# Side-chain changes in a minibinder for an HK97 gp10 family phage protein

The target was an HK97 gp10 family phage protein from Streptomyces.

Target sequence: MTVIVTGAQESAAALLRALVQTERNTTTAVAVTAGKVKRGAAQRISGRPHLPAYPSSITYTVSRGAAGPEAEIGPDKGRAQGPLGNLIEYGSIHNAPLPHLGPALDEHADDLVRGIEIAVAQAFR

Starting binder sequence: DKEVKKLLKEFDSNLESITDALNNGKLSYKEAFEKIKKEIVEALEKLDKLGKLKEENLMKIAKIIGKAMLKLIRIRIKLQ

Predicted starting complex, target first:
């Protein structure tokens, strides 16, 4: 008879500890990712002579709802050029789109996935 | 191993169902997290009963969990 009960219980405990640690840090992880997206979006739209104040208008907030922690990232309408965000990202009949928020989110979403996968995998060592 | 592959596929499907329920508003975040924890314990127990509780299979379990954890974390772009 081969019994690996302690191994299975130890593996389950380690994985659940890693999952709980990840869950407890979820707000921090969301905030860190939101900060990276904000910075990336600002970089993507920087250096445009007609938008000197717009990159610095990009902000983020983090909140917790029934579905867990969430971040909202975008220009603050109260900052200079912030109200232009929709026109800049999506364009109009008179202006070609200059995507910056969407691509920045895409760039950093994979890093978050990999970080979570690595942290969970390391918990089984 | 056919039995391990079936177990992993079932585990993946179960976690996907839980995260879909969260995204559709059928579960709270706390409820989804607790259900995922229960599924993990059950999957590891099944691997142990098969004598397949080893590093290779634990890494596959970890990948499936990572996918589910991504669905629990939300980031939205808001333009104003």
């Amino acid at each position: 008879m081969t019994v690996i009960v302690t191994g299975a219980q130890e593996s389950a405990a380690a994985l659940l500890r890693a999952l709980v640690q990840t869950e407890r840090n979820t707000t921090t992880a969301v905030a860190v990712t939101a900060g990276k997206v904000k910075r990336g979006a600002a970089q993507r739209i920087s250096g445009r002579p007609h938008l000197p104040a717009y990159p610095s208008s990009i902000t983020y907030t983090v909140s917790r709802g029934a579905a867990g922690p969430e971040a909202e990232i975008g220009p603050d309408k109260g900052r200079a050029q912030g109200p232009l965000g929709n026109l800049i990202e999506y364009g109009s009949i008179h202006n070609a789109p200059l995507p910056h928020l969407g691509p920045a989110l895409d760039e950093h979403a994979d890093d978050l996935v990999r970080g979570i996968e690595i942290a969970v995998a390391q918990a089984f060592r | 191993d056919k039995e391990v592959k079936k177990l992993l596929k079932e585990f993946d499907s179960n976690l996907e169902s839980i995260t879909d329920a969260l995204n559709n508003g059928k579960l709270s975040y706390k409820e989804a997290f607790e259900k995922i924890k229960k599924e993990i314990v059950e999957a590891l127990e099944k691997l142990d009963k098969l004598g397949k509780l080893k590093e290779e299979n634990l890494m596959k379990i970890a990948k499936i969990i990572g996918k589910a954890m991504l669905k629990l974390i939300r980031i939205r772009i808001k333009l104003q």

Every structure and effect described here was predicted, and none came from measurement.

## The second helix and the residues around the strand

Trial 1 made I73P in the binder loop before the strand. If this change were made, binding would be expected to improve over the starting design, the first reference. Isoleucine had touched target T26, V30 and I116; proline kept T26 and I116 and exchanged V30 for target P69. Its ring restricts the backbone and may have steadied the turn into the strand. I73P was carried forward.

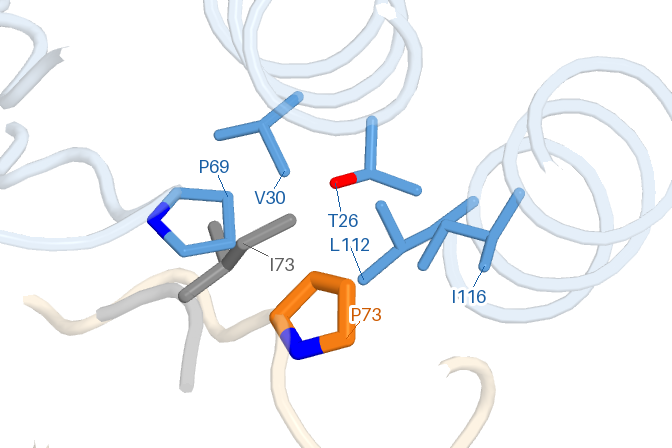
I73P, with the old side chain in gray, the new one in orange, and target T26, V30, P69 and I116 in blue. Throughout, dashed lines are the polar contacts of just the one model drawn; some don't hold up in repeat predictions, and the text doesn't count them.

Trial 2 combined K37Y in the binder's second helix with E55K in its third. For binding, the pair was predicted to be harmful. Binder K37 had rested against target L16, while E55 had no lasting partner. The variant could not be placed reliably on the target, so neither change could be singled out, and both were dropped.

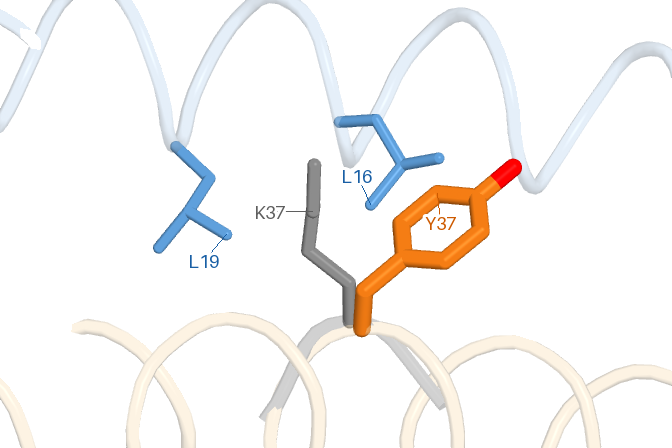
K37Y near target L16 and L19, with the variant laid onto the earlier design's pose.

Trial 3, K78P in the binder's terminal loop, was flagged for a large predicted loss of affinity. Lysine had touched target E72, and its backbone had hydrogen-bonded to target I73. Proline lacks an amide hydrogen, which may have mattered in this particular reference, but no trustworthy model of the complex emerged to show it. The reference stood.

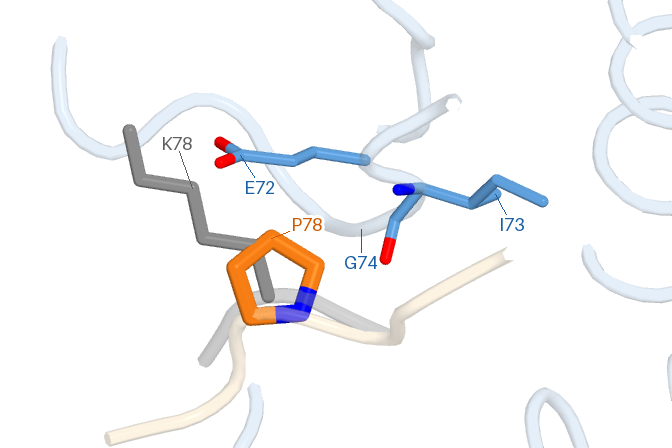
K78P beside target E72, I73 and G74.

Trial 4 made L44V in the second helix, and the expected effect on affinity was beneficial. Leucine had met target S11, A12 and L15, whereas valine sat against target A8 and A12. A shorter hydrophobic side chain may have fitted this alanine-rich helix face more comfortably. L44V joined the reference.

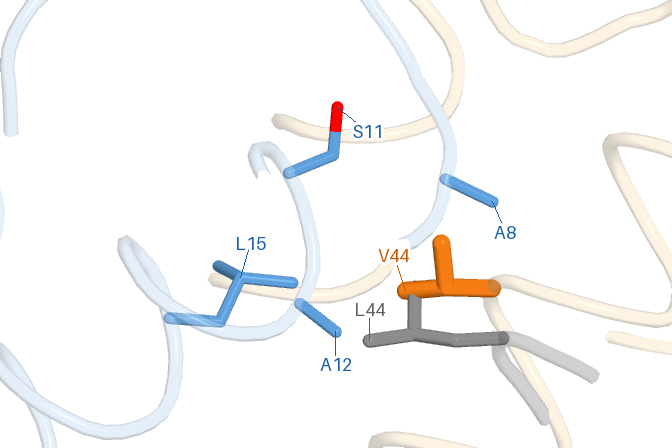
L44V with target A8, S11, A12 and L15.

## The third helix and its neighbors

Trial 5 paired L70K in the third helix with I77L in the terminal loop. With these changes, the binder was predicted to bind better. K70 retained contact with target I116 and E117 and added V120, while L77 met target L101 and L105 as isoleucine had. Lysine can lay its carbon chain along hydrophobic residues and bring its charge near a glutamate, although the gain could not be assigned to either change. Both were carried forward.

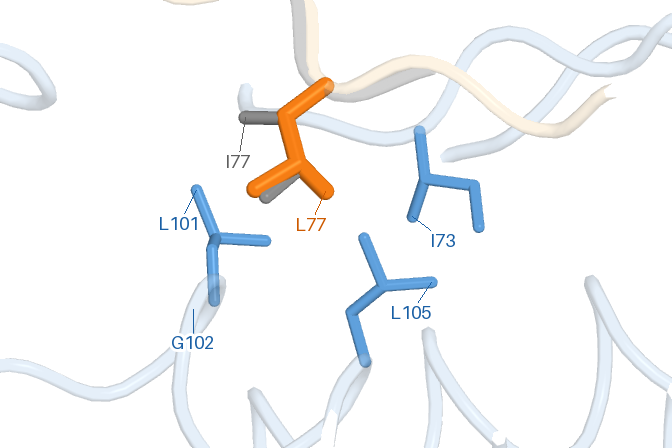
I77L with target I73, L101, G102 and L105.

Trial 6 introduced L58Y and M69W in the third helix, a combination computed to harm binding. Binder position 58 moved from target V3 and S11 to L15 and F124. W69 kept methionine's partners, target L19 and T22, reached E23 and T26, and hydrogen-bonded to T26. The added contacts did not explain the loss, though two bulky rings may have been hard to accommodate. Neither was kept.

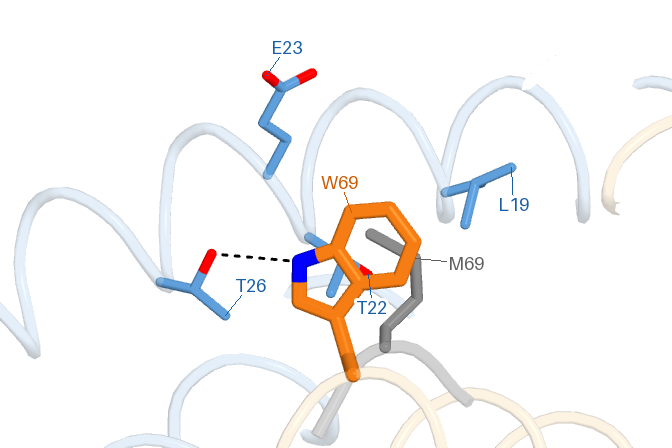
M69W with target L19, T22, E23 and T26.

Trial 7, K70R, was flagged as making essentially no difference to predicted affinity. Arginine preserved lysine's contacts with target I116, E117 and V120 and formed a salt bridge to E117. Such a bridge may only repay the cost of pulling two charges away from water. The reference retained K70.

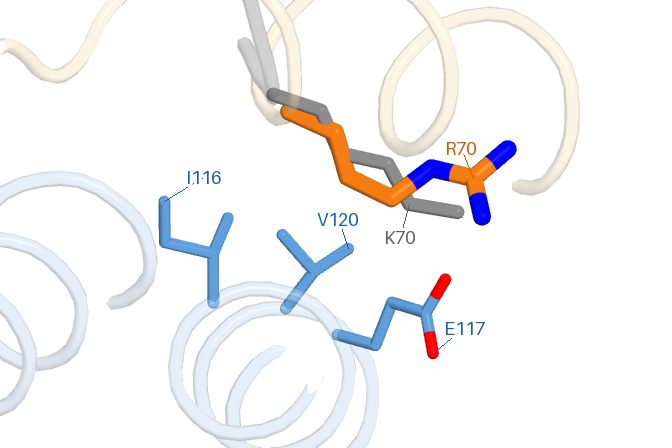
K70R with target I116, E117 and V120.

Trial 8 made L53H in the loop before the third helix, with no effect on affinity expected. Leucine had covered target G7 and A8, but the more polar histidine found no consistent partner. Contacts of binder K70 with target V120 and binder R74 with target E70 also lapsed. The loop contact apparently contributed little, and L53 stayed.

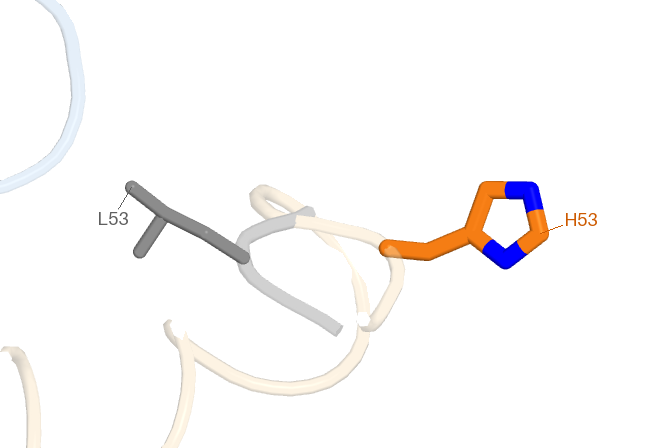
L53H, with the old binder laid onto the new pose.

Trial 9 tested M69E in the third helix. If it were made, binding would be expected to suffer severely. Glutamate still reached target L19 and T22, but placed a negative charge close to target E23. Binder I36, K70 and P73 also lost target L19, V120 and I116, respectively. Repulsion and the burial of a charge beside leucine were the likely costs. The reference kept methionine.

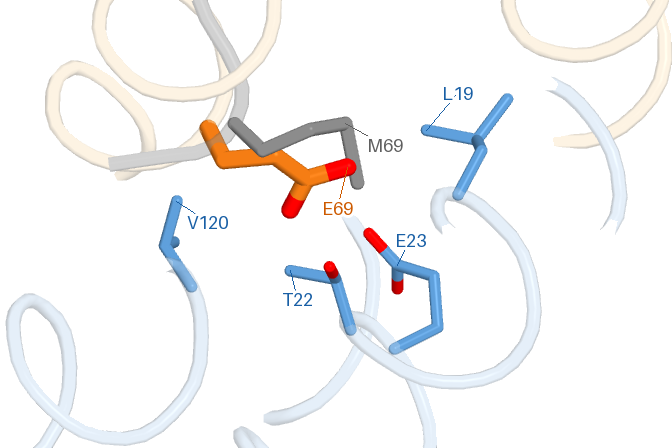
M69E with target L19, T22, E23 and V120.

## The strand and the helical face beside it

Trial 10 combined the loop change L53F with R74P in the strand. For binding, this was predicted to be very harmful. Phenylalanine extended leucine's contacts with target G7 and A8 to V5 and S11. Proline, however, gave up arginine's contact with target E70 and its backbone hydrogen bonds to target P69 and A71. Broken strand pairing plausibly contributed, but this trial alone could not separate the changes. Both were discarded.

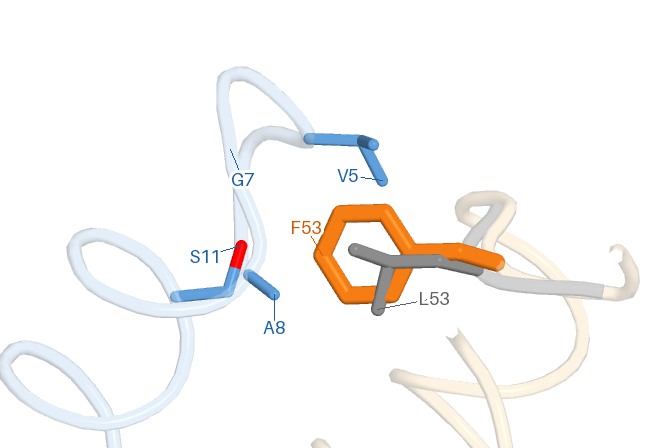
L53F with target V5, G7, A8 and S11, the old binder laid onto the new pose.

Trial 11, G66I with K70G in the third helix, was flagged as roughly neutral for predicted affinity. Binder G66 had only grazed target V120 and F124, and isoleucine settled against both. Meanwhile, glycine at position 70 lost target E117 and scarcely reached I116 and V120. Packing gained on one helical turn may have offset packing lost on the next. The reference was unchanged.

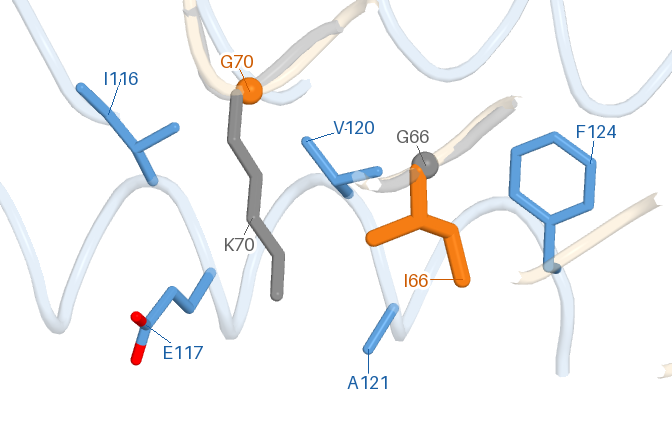
G66I and K70G with target I116, E117, V120 and F124.

Trial 12 made R74P alone, and its predicted effect on affinity was detrimental. The backbone bonds to target P69 and A71 and the contact with E70 again disappeared, and binder K70 left target I116 and E117. Proline, a poor fit for most strands, probably disrupted the pairing. The loss was smaller than in trial 10, suggesting that L53F had added a cost there. R74 stayed.

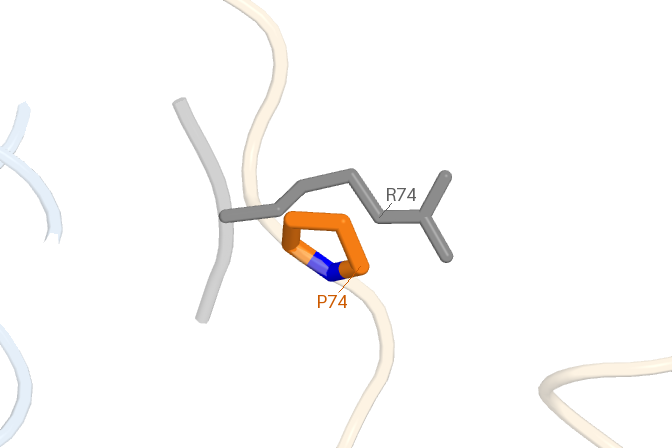
R74P, with the old binder laid onto the new pose.

Trial 13 tested M59V in the third helix, a change expected to leave binding untouched. Methionine had only brushed target M1 and V3, and valine made no persistent contact. There seemed to be little to lose at this edge of the interface, and M59 was retained.

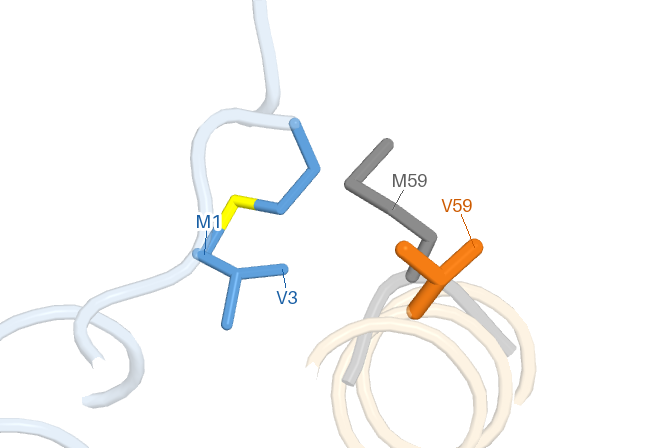
M59V near target M1 and V3.

Trial 14 placed R74W and I75F in the strand, and together they were modelled as harmful to binding. Tryptophan lay against target E23, T26, G68 and P69, without arginine's backbone bonds to P69 and A71. Phenylalanine kept target L112 and gained I116, but lost T33, I73 and L105. The large rings may have pulled the strand out of its seat. Neither was adopted.

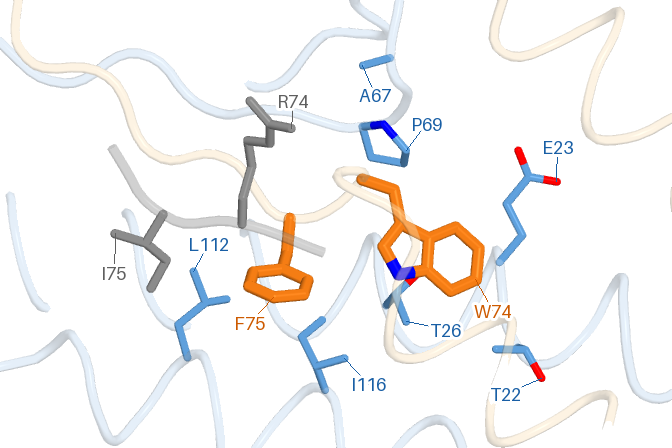
R74W and I75F with target E23, T26, P69, L112 and I116, the old binder laid onto the new pose.

Trial 15, L58P in the third helix with R74W, was flagged for a large computed drop in affinity. Leucine had touched target V3 and S11, whereas proline hardly reached target L15. W74 contacted only target P69 and again lacked the backbone bonds. Proline may have disturbed the helix while the strand lost its pairing, though their shares were unknown. The reference stood.

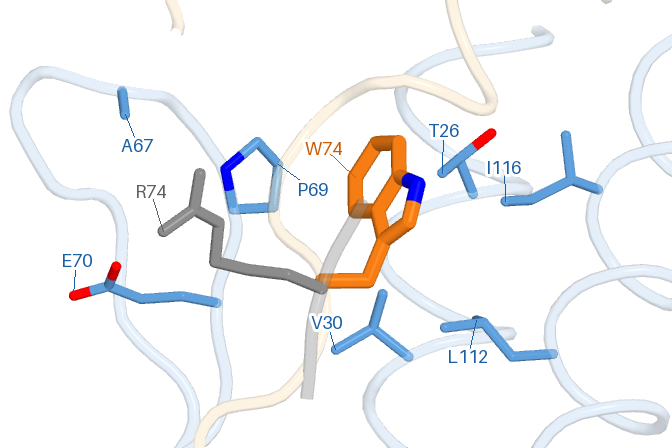
R74W with target T26, A67, P69 and E70.

Trial 16 made I75L in the strand, and no effect on affinity was expected. Leucine kept isoleucine's partners, target T33, I73, L105 and L112, and added A34 and A71. Binder Q80 gained a backbone hydrogen bond to target N86, while binder R74 lost target E70. The pocket seemed to accept either aliphatic shape, and I75 remained.

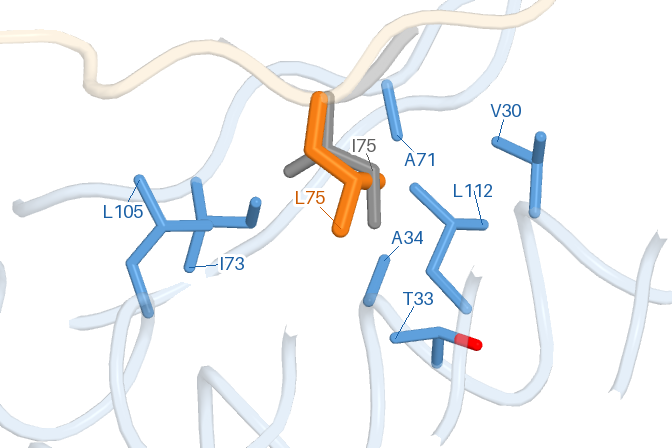
I75L with target T33, A34, A71, I73, L105 and L112.

## The edges of the interface

Trial 17 tested A62Y in the third helix. If it were made, binding would be expected to stay about the same. Alanine had touched only target F124; tyrosine also reached target L15 and A18 and hydrogen-bonded to the backbone of V120 and F124. The contacts did not explain the absence of a gain. The reference kept alanine.

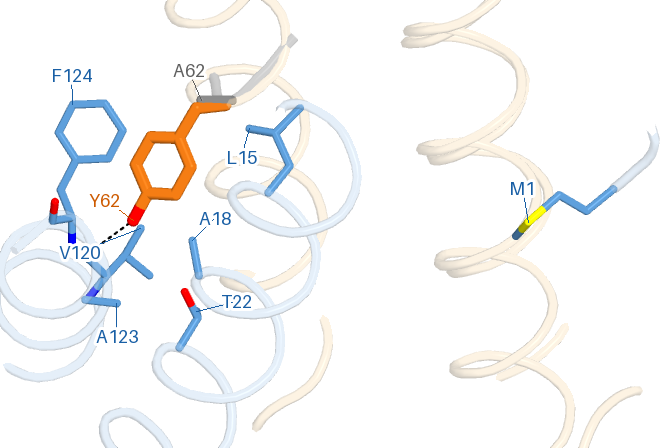
A62Y with target L15, A18, V120 and F124.

Trial 18 made L58F in the same helix, which was computed to be inconsequential for binding. Phenylalanine retained target V3 and S11 and added V5 and L15. The site apparently had room for a nonpolar ring but drew no benefit from it, so L58 stayed.

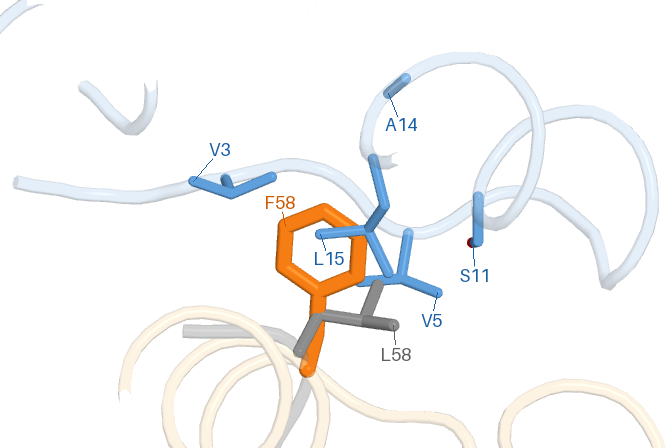
L58F with target V3, V5, S11 and L15.

Trial 19, L22Y in the first helix with K78P in the terminal loop, was flagged for a predicted affinity gain. Leucine had leaned on target A67, and tyrosine hydrogen-bonded to that residue's backbone. Proline lost lysine's backbone bond to target I73 and its contact with G74, resting instead against target E72 and I73. Binder F33 gained target E23, and binder K37 and I40 gained target L19.

K78P alone had been predicted to bind far worse in trial 3, so its effect may have depended on the intervening changes, or L22Y may have outweighed it. No variant isolated L22Y. Both changes were carried forward.

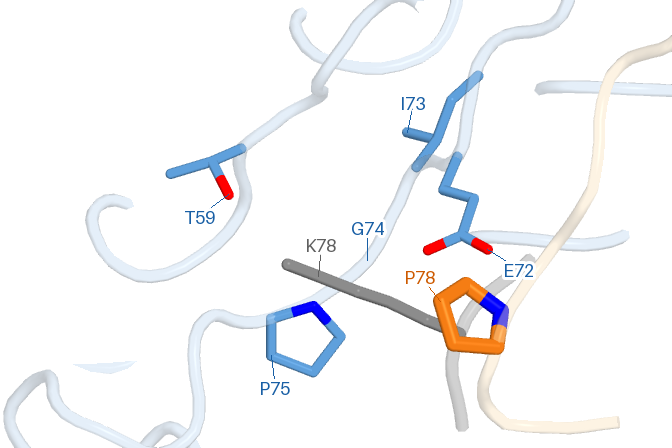
K78P with target E72, I73, G74 and P75.

## The interface as a whole

The trial 19 variant was the best overall, carrying L22Y, L44V, L70K, I73P, I77L and K78P. It ranked far above the start in predicted binding, and its interface was modelled with confidence.

Final binder sequence: DKEVKKLLKEFDSNLESITDAYNNGKLSYKEAFEKIKKEIVEAVEKLDKLGKLKEENLMKIAKIIGKAMKKLPRIRLPLQ

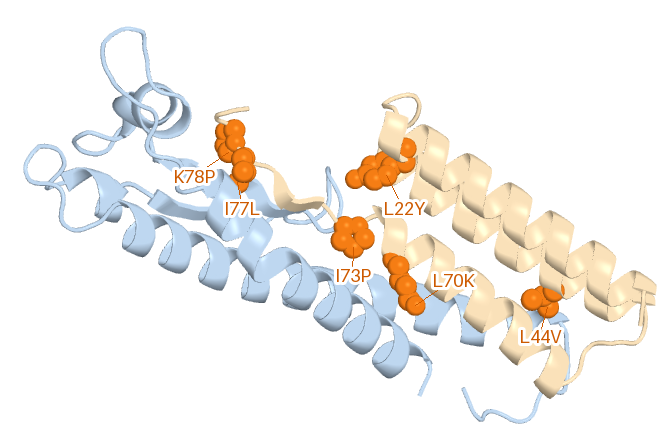
The final complex, with the target in pale blue, the binder in pale orange, and side chains that differ from the start as orange spheres.

The predictions favored a hydrophobic helical face joined to a paired strand. Binder F33, I36, I40, I65 and M69 covered the target helix around L15, L16 and L19, with a compact valine preferred at position 44 and uncharged methionine at 69. Lysine or arginine at binder position 70 suited target I116, E117 and V120.

Along the strand, they favored proline at binder position 73, backbone pairing by R74 and R76 with target P69, A71 and I73, and aliphatic side chains at binder positions 75 and 77. Binder Y22 and P78 were supported only as a pair, and extra bulk from L58F or A62Y brought no expected gain. The predictions argued against a negative charge at binder position 69, proline at 74, and the tested combinations that put tryptophan at 69 or 74 or proline at 58.